# A minibinder for an NlpC/P60 domain-containing protein

The target is an NlpC/P60 domain-containing protein from Acetobacteraceae.

Target sequence: MPADGATVAAEARLWIGTPWHHQARLRSVGVDCGGLVVGVARDLGLPLDDYPPGYGRHPDGRSLRAWIEARFTRIAAMEEGAMPLMEFTPGLPQHVGIVTRLAGGWGLVHAWAQLRRVVEHPITDDWTARICRDGAGPLVYRLPGIV

Starting binder: RAREIVERLRRRLPNRRRLFRVTRRVLRRLFPNNEDLRRLLEEVARMGGEEGEEDMEEVAEAWLGAYPEEEIERVIEEVIEEL

A model of the two together, with the target as the first chain:
């Protein structure tokens, strides 16, 4: 049963409403941003079996991206089911979520500490600005095992 | 950009209770068929107080940017007239 980006997005939507909790990864009980992505991957049987380091409250600026690039495929453009790597402090990658398709464009499902739960909202210009970049462009990834 | 809209609304409606009600109604009008947003807004309203007010502003910042500013302002005016 091959999973595609649409399947990833649909699975992520099942997590909407899950309370946020630092380092948690249980649907309906609690989850953080990394736990959401790992939880979605595990629900779909994707080859992602460990927990990312260095994000959330105490990002170190390097470990999260390194963990991602060892396991995920970087892609050139946003697509349904993609995982953008984001920052709230410039230069400090610390947040992830799952891209969904909304009627007016891209949406983001993510465990958002400020709202203390998993939410889905549009990827507006404000959120696009939070996506980390390097010389090759935005840091957006495809989960391992996706066709 | 959505942040600017929310900031202007806050300055225009200094009464925090009214700001909360107007903001909630605007979001409901712009996204009438979004069940997840409806539930989120109900949870934020139930929370109340300063925390609920801050959450309402974060929700507005996240969602309002999906619309052209002109349309957002039109809906804001309609809601203010009703309340």
């Amino acid at each position: 049963m091959p999973a595609d980006g649409a399947t990833v997005a649909a699975e992520a939507r099942l997590w909407i409403g899950t309370p946020w909790h630092h380092q948690a990864r249980l649907r309906s009980v609690g989850v953080d941003c990394g736990g959401l992505v790992v939880g979605v991957a595990r629900d779909l049987g994707l080859p992602l079996d460990d927990y990312p380091p260095g994000y959330g409250r105490h990002p170190d600026g390097r470990s999260l991206r390194a963990w991602i690039e060892a396991r995920f495929t970087r892609i050139a453009a946003m697509e349904e089911g993609a995982m953008p790597l984001m920052e709230f402090t410039p230069g400090l990658p610390q947040h992830v979520g799952i891209v969904t398709r909304l009627a007016g464009g891209w949406g983001l499902v993510h465990a958002w500490a400020q709202l203390r739960r998993v939410v889905e909202h549009p990827i507006t210009d404000d959120w696009t600005a939070r996506i980390c970049r390097d010389g090759a462009g935005p840091l957006v990834y495809r989960l391992p095992g996706i066709v | 950009r959505a942040r600017e809209i929310v900031e202007r609304l806050r300055r225009r409606l200094p009464n925090r209770r009214r700001l909360f009600r107007v903001t909630r109604r605007v979001l409901r009008r712009l996204f009438p068929n979004n069940e997840d947003l409806r539930r989120l807004l109900e949870e934020v309203a139930r929370m109340g107080g300063e925390e609920g007010e801050e959450d309402m502003e974060e929700v507005a910042e996240a969602w309002l940017g999906a619309y052209p500013e002109e349309e957002i302002e039109r809906v804001i005016e309609e809601v203010i007239e009703e309340l």

All structures and effects on binding described here are computed predictions, not laboratory measurements.

## The contact helices and the N-terminus

Evaluate E to L at position 43, in binder helix 3: is the mutant a better binder than the starting baseline, a worse one, or equivalent?

Prediction: A worse binder. Binder E43 forms a salt bridge with target R117, which uncharged leucine cannot do. That may be the cost, although the mutant has no reliable pose to inspect.

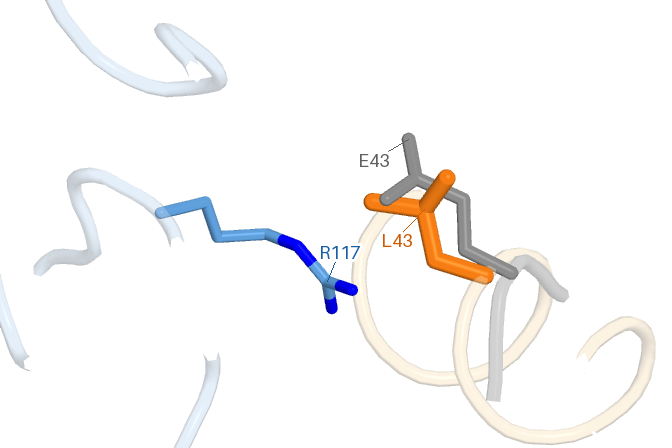
E to L at position 43 near target R117, overlaid on the baseline pose, with the old side chain gray, the new one orange and target residues blue. Throughout, dashed lines are the polar contacts of just the one model drawn; a bond that most other predictions lack is treated as absent in the text.

How does A to R at position 66, in helix 4, stack up against the baseline?

Prediction: Behind it. The binder's small A66 rests against target P122. With arginine there, the binder cannot be placed with confidence, perhaps because a long, charged side chain lacks room.

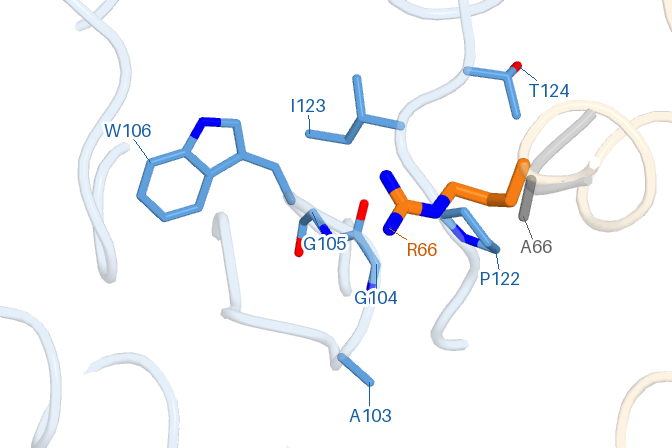
A to R at position 66, overlaid on the baseline pose, with target residues including W106, P122 and T124.

Would R to H at position 1, at the binder's N-terminus, tighten or loosen the grip on the target?

Prediction: Neither, likely. Binder R1 only grazes target D125 and D126, and histidine grazes D126. Despite the opposite charges, the arginine seems too loosely engaged to matter. The baseline keeps R1.

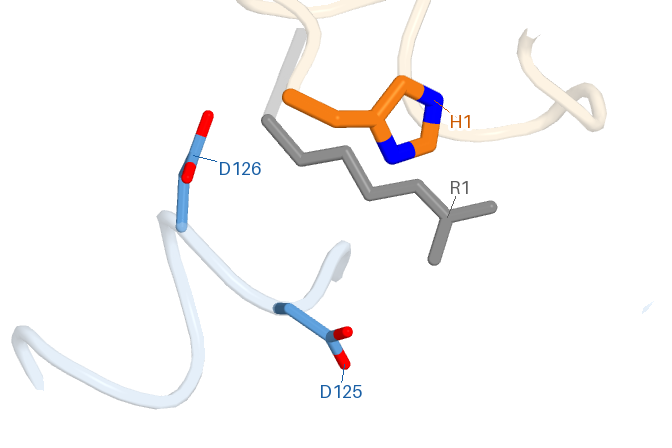
R to H at position 1, with target D125 and D126.

## Along the target from W112 to P122

If the baseline acquires E to T at position 58, in helix 4, which way does binding move?

Prediction: Sharply upward, and this mutant becomes the baseline. Binder E58 hardly engages target W112, Q114 and L115, whereas threonine packs against them all and hydrogen-bonds to Q114. Its compact pairing of a methyl group and a hydroxyl appears to suit this partly nonpolar, partly polar patch.

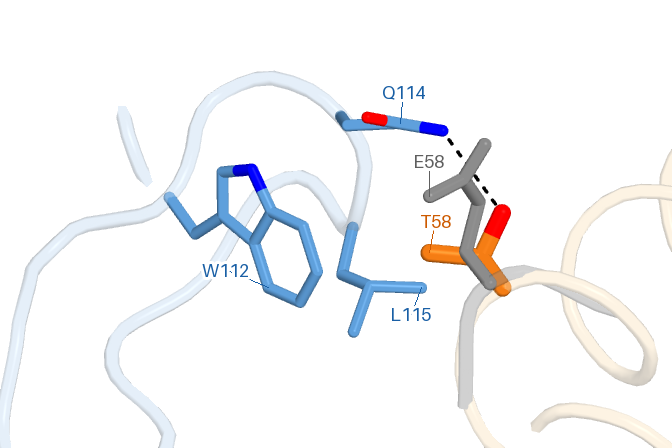
E to T at position 58, with target W112, Q114 and L115.

Is binding enhanced by T to L at position 23, in helix 2, together with D to H at position 36, in helix 3?

Prediction: Yes, enhanced, and both mutations carry forward. Binder position 23 has no lasting target contact either way. H36 packs against target I16 as D36 does, but without putting a negative charge near target E120. Binder W63 also stops packing against E120. Reduced repulsion is a plausible explanation, though neither mutation is tested alone.

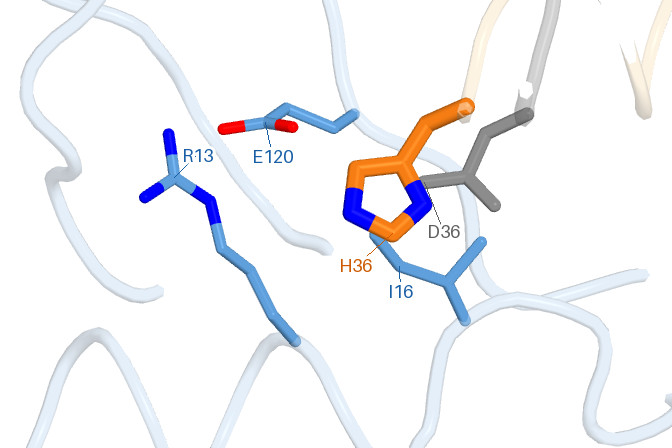
D to H at position 36, with target R13, I16 and E120.

Evaluate L to N at position 40, in helix 3: better binder, worse binder, or equivalent?

Prediction: A far worse binder. Binder L40 lies against target R117, while asparagine instead hydrogen-bonds to the backbone of target E120. Binder H36 gains contacts with target R13 and E120, and binder R3 leaves the like charge of target R130. These apparent gains seem unable to replace leucine's nonpolar packing.

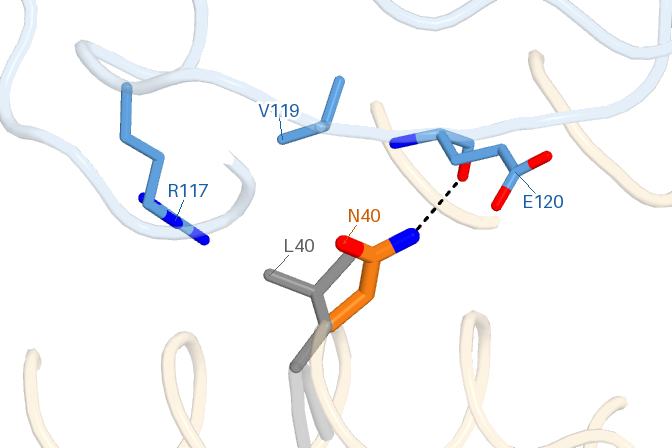
L to N at position 40, with target R117, V119 and E120.

How does a helix 4 mutant with E to A at position 61 and W to Y at position 63 compare with the baseline?

Prediction: Roughly level, and neither mutation is kept. Binder position 61 makes no steady contact in either form. Like W63, tyrosine packs against target H121 and P122, and it adds a hydrogen bond to the backbone of target E120. Either aromatic ring appears adequate.

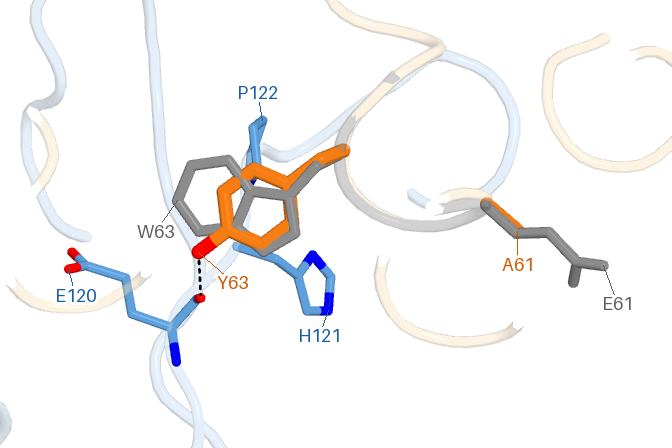
W to Y at position 63 and E to A at position 61, with target E120, H121 and P122.

## Charged contacts and the end of helix 4

Would E to M at position 43, in helix 3, tighten or loosen the grip?

Prediction: Loosen it. Methionine packs against target R117, but the salt bridge disappears, as does binder L40's packing on that arginine. Binder R3 also moves away from target R130. Together with the leucine mutant, this suggests that a nonpolar side chain cannot stand in for the negative charge.

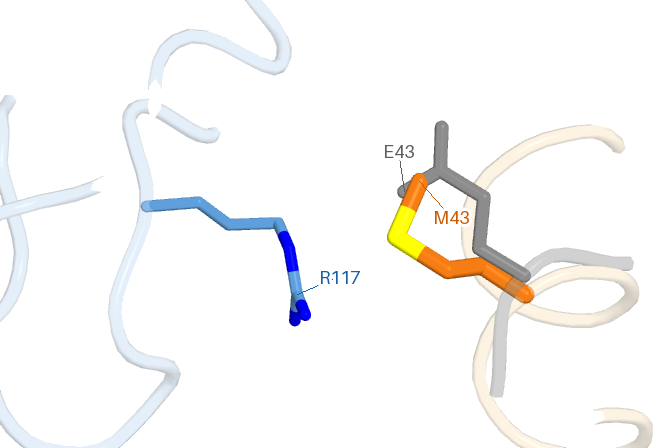
E to M at position 43, with target R117.

Suppose the baseline acquires N to D at position 34 in a loop, H to D at position 36 in helix 3, and E to A at position 51 in helix 4. Where does binding go?

Prediction: Downward, most likely. Binder position 34 loses its faint contact with target L102. D36 still packs against target I16 but returns a negative charge to the vicinity of target E120, and A51 gives up both packing and a salt bridge with target R116. Elsewhere, binder W63 regains E120 and binder R3 leaves target R130. Repulsion and the missing bridge could both contribute, but their effects cannot be separated.

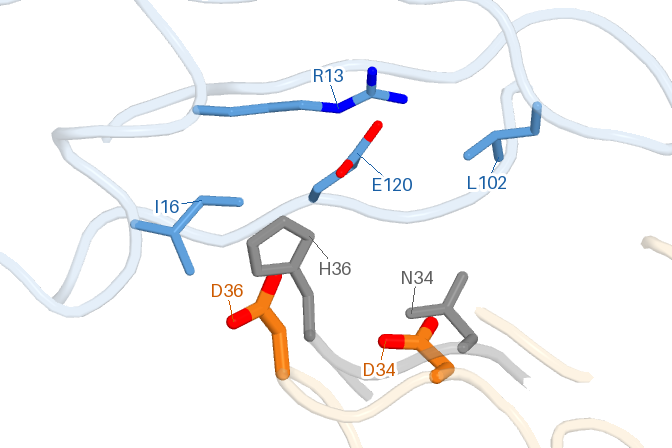
H to D at position 36 and N to D at position 34, with target R13, I16, L102 and E120.

Does A to I at position 66, in helix 4, enhance binding?

Prediction: No, it greatly diminishes it. Alanine fits against target P122, while the isoleucine mutant yields no dependable pose. Since both charged and nonpolar replacements fare badly, size is the likely shared problem.

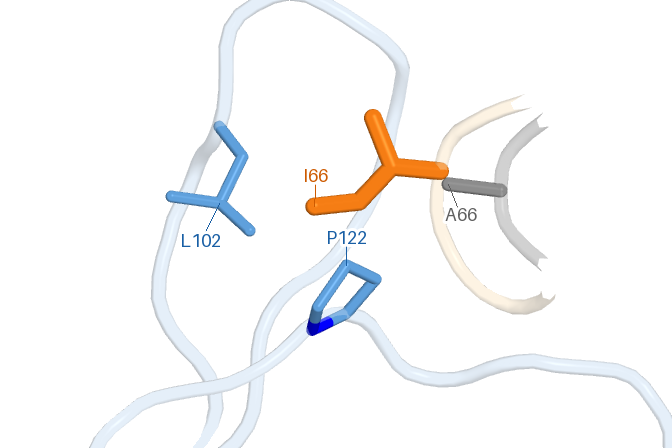
A to I at position 66, overlaid on the baseline pose, with target L102 and P122.

Evaluate E to D at position 43, in helix 3: better, worse, or equivalent?

Prediction: Equivalent, so E43 stays. Aspartate preserves the salt bridge with target R117, and binder R3 parts from target R130 with no evident benefit. Across the mutants at position 43, charge appears to matter more than length.

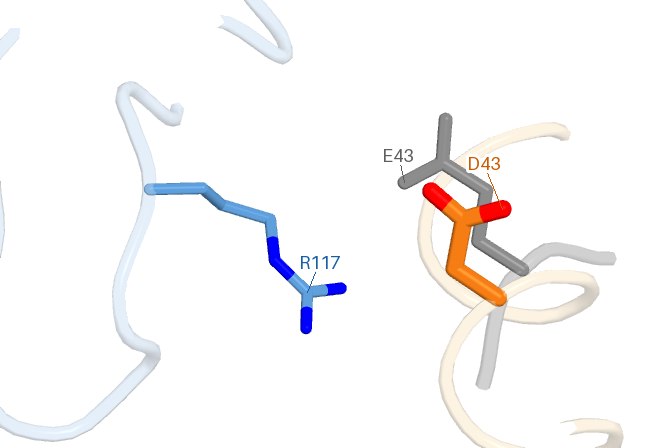
E to D at position 43, with target R117.

How does G to P at position 65, near the end of helix 4, measure up to the baseline?

Prediction: Ahead of it, and P65 is adopted. Glycine only brushes target T124, whereas the proline ring packs against it. Proline often disrupts helices, but here its added surface and restricted backbone may suit the local shape.

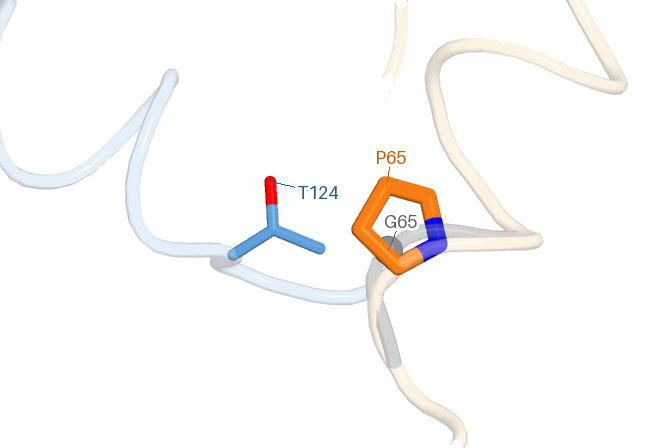
G to P at position 65, with target T124.

## The C-terminus and the two-helix face

Would L to Q at position 83, the binder's C-terminal residue, tighten or loosen its hold?

Prediction: Probably neither, and L83 remains. Neither side chain touches the target consistently, so the change in polarity seems to pass unnoticed at the interface.

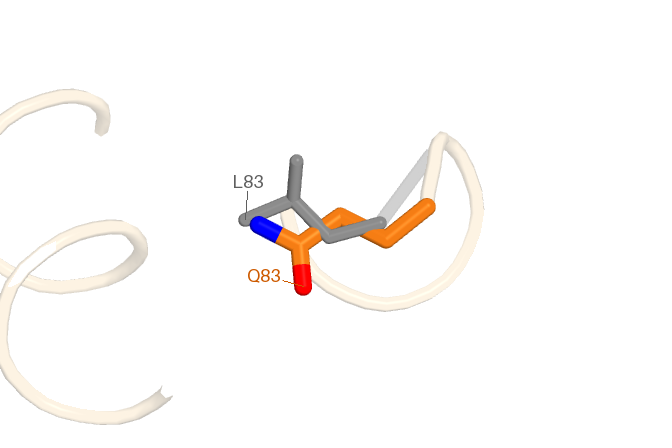
L to Q at position 83, with no target residue near enough to draw.

If helix 4 takes on E to A at position 51, D to A at position 55 and W to Y at position 63, which way does binding move?

Prediction: Steeply downward. Binder E51 and D55 both form salt bridges with target R116, and D55 packs against target L115. The alanines manage only glancing contacts. Y63 retains the packing on target H121 and P122 and again bonds to the E120 backbone. Binder L40, E43 and M47 gain packing on target V119, R117 and R116, respectively, without making up the loss. Because tyrosine is tolerated in an earlier mutant, removing the acids is the likelier cause.

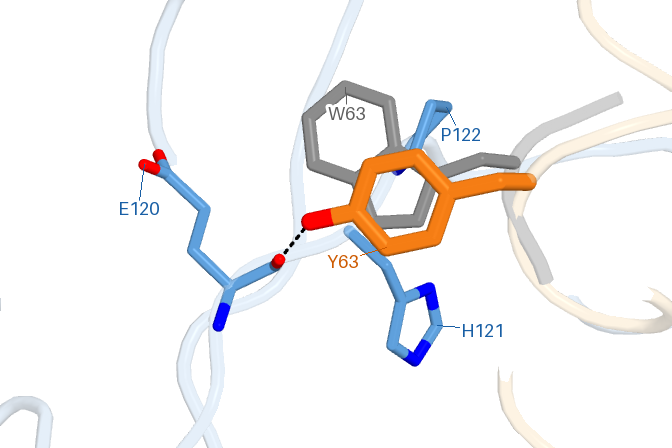
W to Y at position 63, with target E120, H121 and P122.

Is binding enhanced by L to D at position 40, in helix 3, plus W to V at position 63, in helix 4?

Prediction: No, greatly diminished. In the baseline, L40 packs against target R117, and W63 against target H121 and P122. The mutant has no trustworthy pose. Putting a charge at a nonpolar contact, removing a broad ring, or both could be responsible.

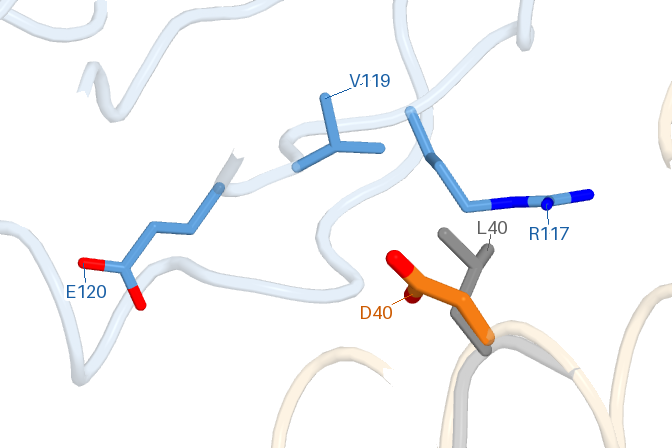
L to D at position 40, overlaid on the baseline pose, with target R117, V119 and E120.

Evaluate T to D at position 58, in helix 4: is the binder better, worse, or equivalent?

Prediction: Worse. Aspartate keeps the hydrogen bond to target Q114 and the packing on Q114 and L115, but loses target W112. Threonine's advantage over both acidic residues may therefore lie partly in its fit against that ring.

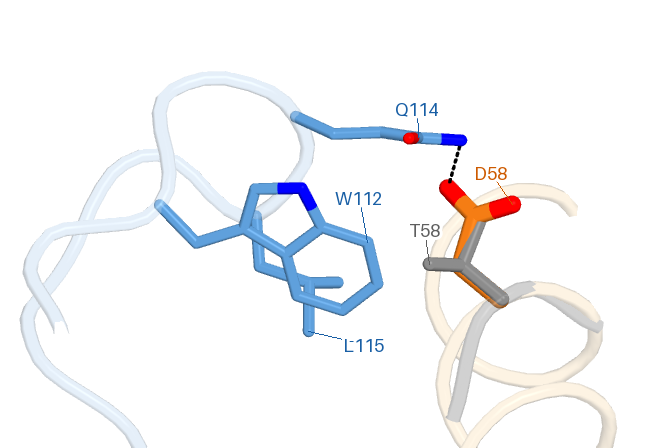
T to D at position 58, with target W112, Q114 and L115.

How does P to V at position 65, in helix 4, stack up against the baseline?

Prediction: Far behind it. Binder P65 sits against target T124, but no convincing pose emerges with valine, so contacts cannot explain the drop. Proline's particular geometry may count for more than simply being nonpolar.

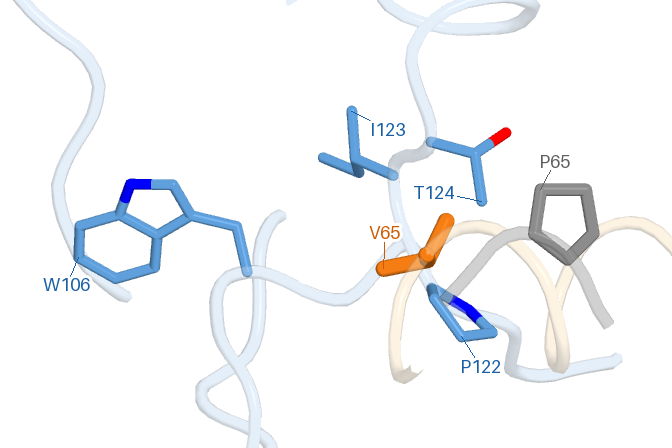
P to V at position 65, overlaid on the baseline pose, with target W106, P122, I123 and T124.

Would H to I at position 36, in helix 3, combined with T to N at position 58, in helix 4, tighten or loosen the grip?

Prediction: Loosen it considerably. Binder position 36 shifts its packing from target I16 to E120. N58 keeps target L115 and hydrogen-bonds to the Q114 backbone, but no longer packs against W112 or Q114. Target R117 gains a salt bridge from binder D55 and loses binder L40. The missing W112 contact echoes the aspartate mutant, though either mutation could contribute.

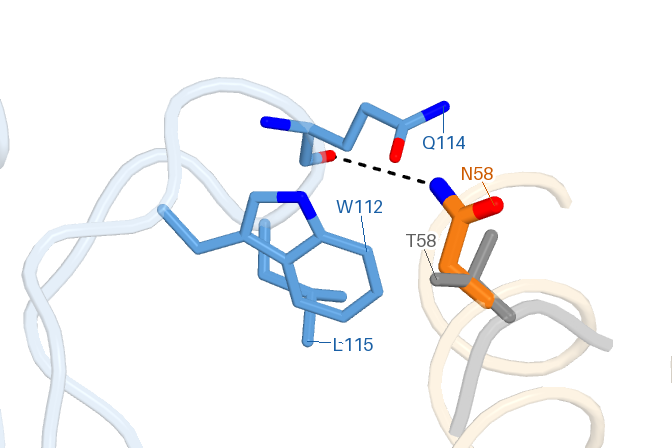
T to N at position 58, with target W112, Q114 and L115.

If the baseline acquires M to E at position 47 in helix 3, Y to M at position 67 in a loop, and V to A at position 79 in helix 5, where does binding move?

Prediction: Upward, most likely, and all three are kept. Binder M47 only skims target R116 and R117, while glutamate forms salt bridges with both. Binder L40 also gains packing on target V119. Positions 67 and 79 have no persistent target contact before or after, which points toward E47, although no mutant isolates it.

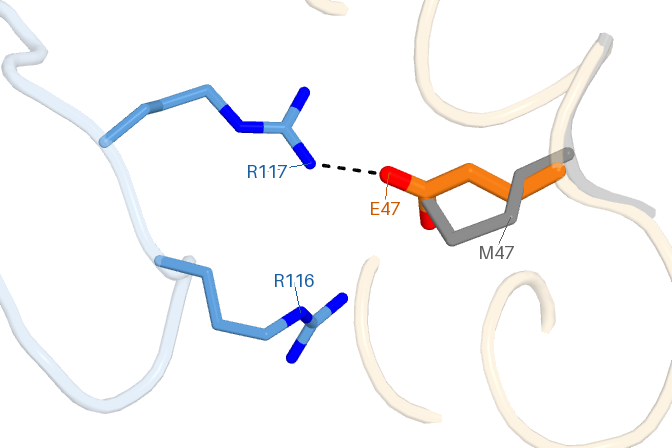
M to E at position 47, with target R116 and R117.

## The whole interface

This last mutant is the best overall, with a confidently modelled interface and predicted binding far better than the starting binder's. It carries forward L23, H36, E47, T58, P65, M67 and A79.

Final binder: RAREIVERLRRRLPNRRRLFRVLRRVLRRLFPNNEHLRRLLEEVAREGGEEGEEDMETVAEAWLPAMPEEEIERVIEEAIEEL

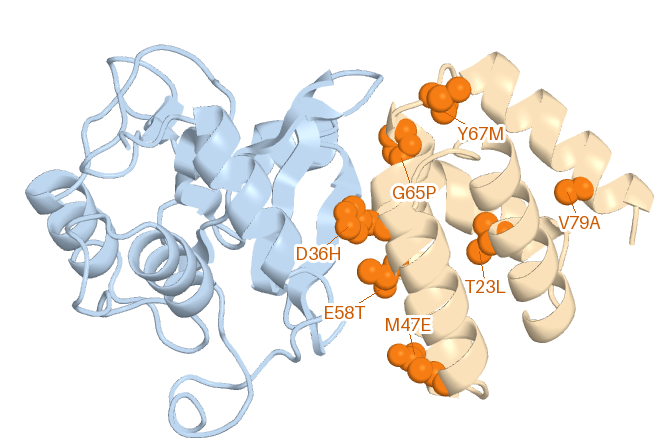
The final complex, with the target pale blue, the binder pale orange and side chains that differ from the start as orange spheres.

The predictions favor a binder whose helices 3 and 4 present acidic side chains to target R116 and R117. Binder positions 43, 47, 51 and 55 supply them. The evidence is clearest at 43, where E or D serves and L or M falls short, while the others change only in combination.

Alongside these charges, the predictions favor closely fitted packing: leucine at binder position 40 against target R117 and V119, and threonine at 58 against target W112, Q114 and L115. Further along, they favor an aromatic ring at 63 against target H121 and P122, proline at 65 against target T124, and a small alanine at 66 against P122. Histidine at 36 appears to suit the site by target I16. Binder V59 and A62 also pack at the interface, but are never varied.

The predictions argue against removing the acids facing target R116 and R117, making binder position 40 polar, placing an acid at 58 or valine at 65, and enlarging 66. A negative charge at 36, near target E120, is probably best avoided too.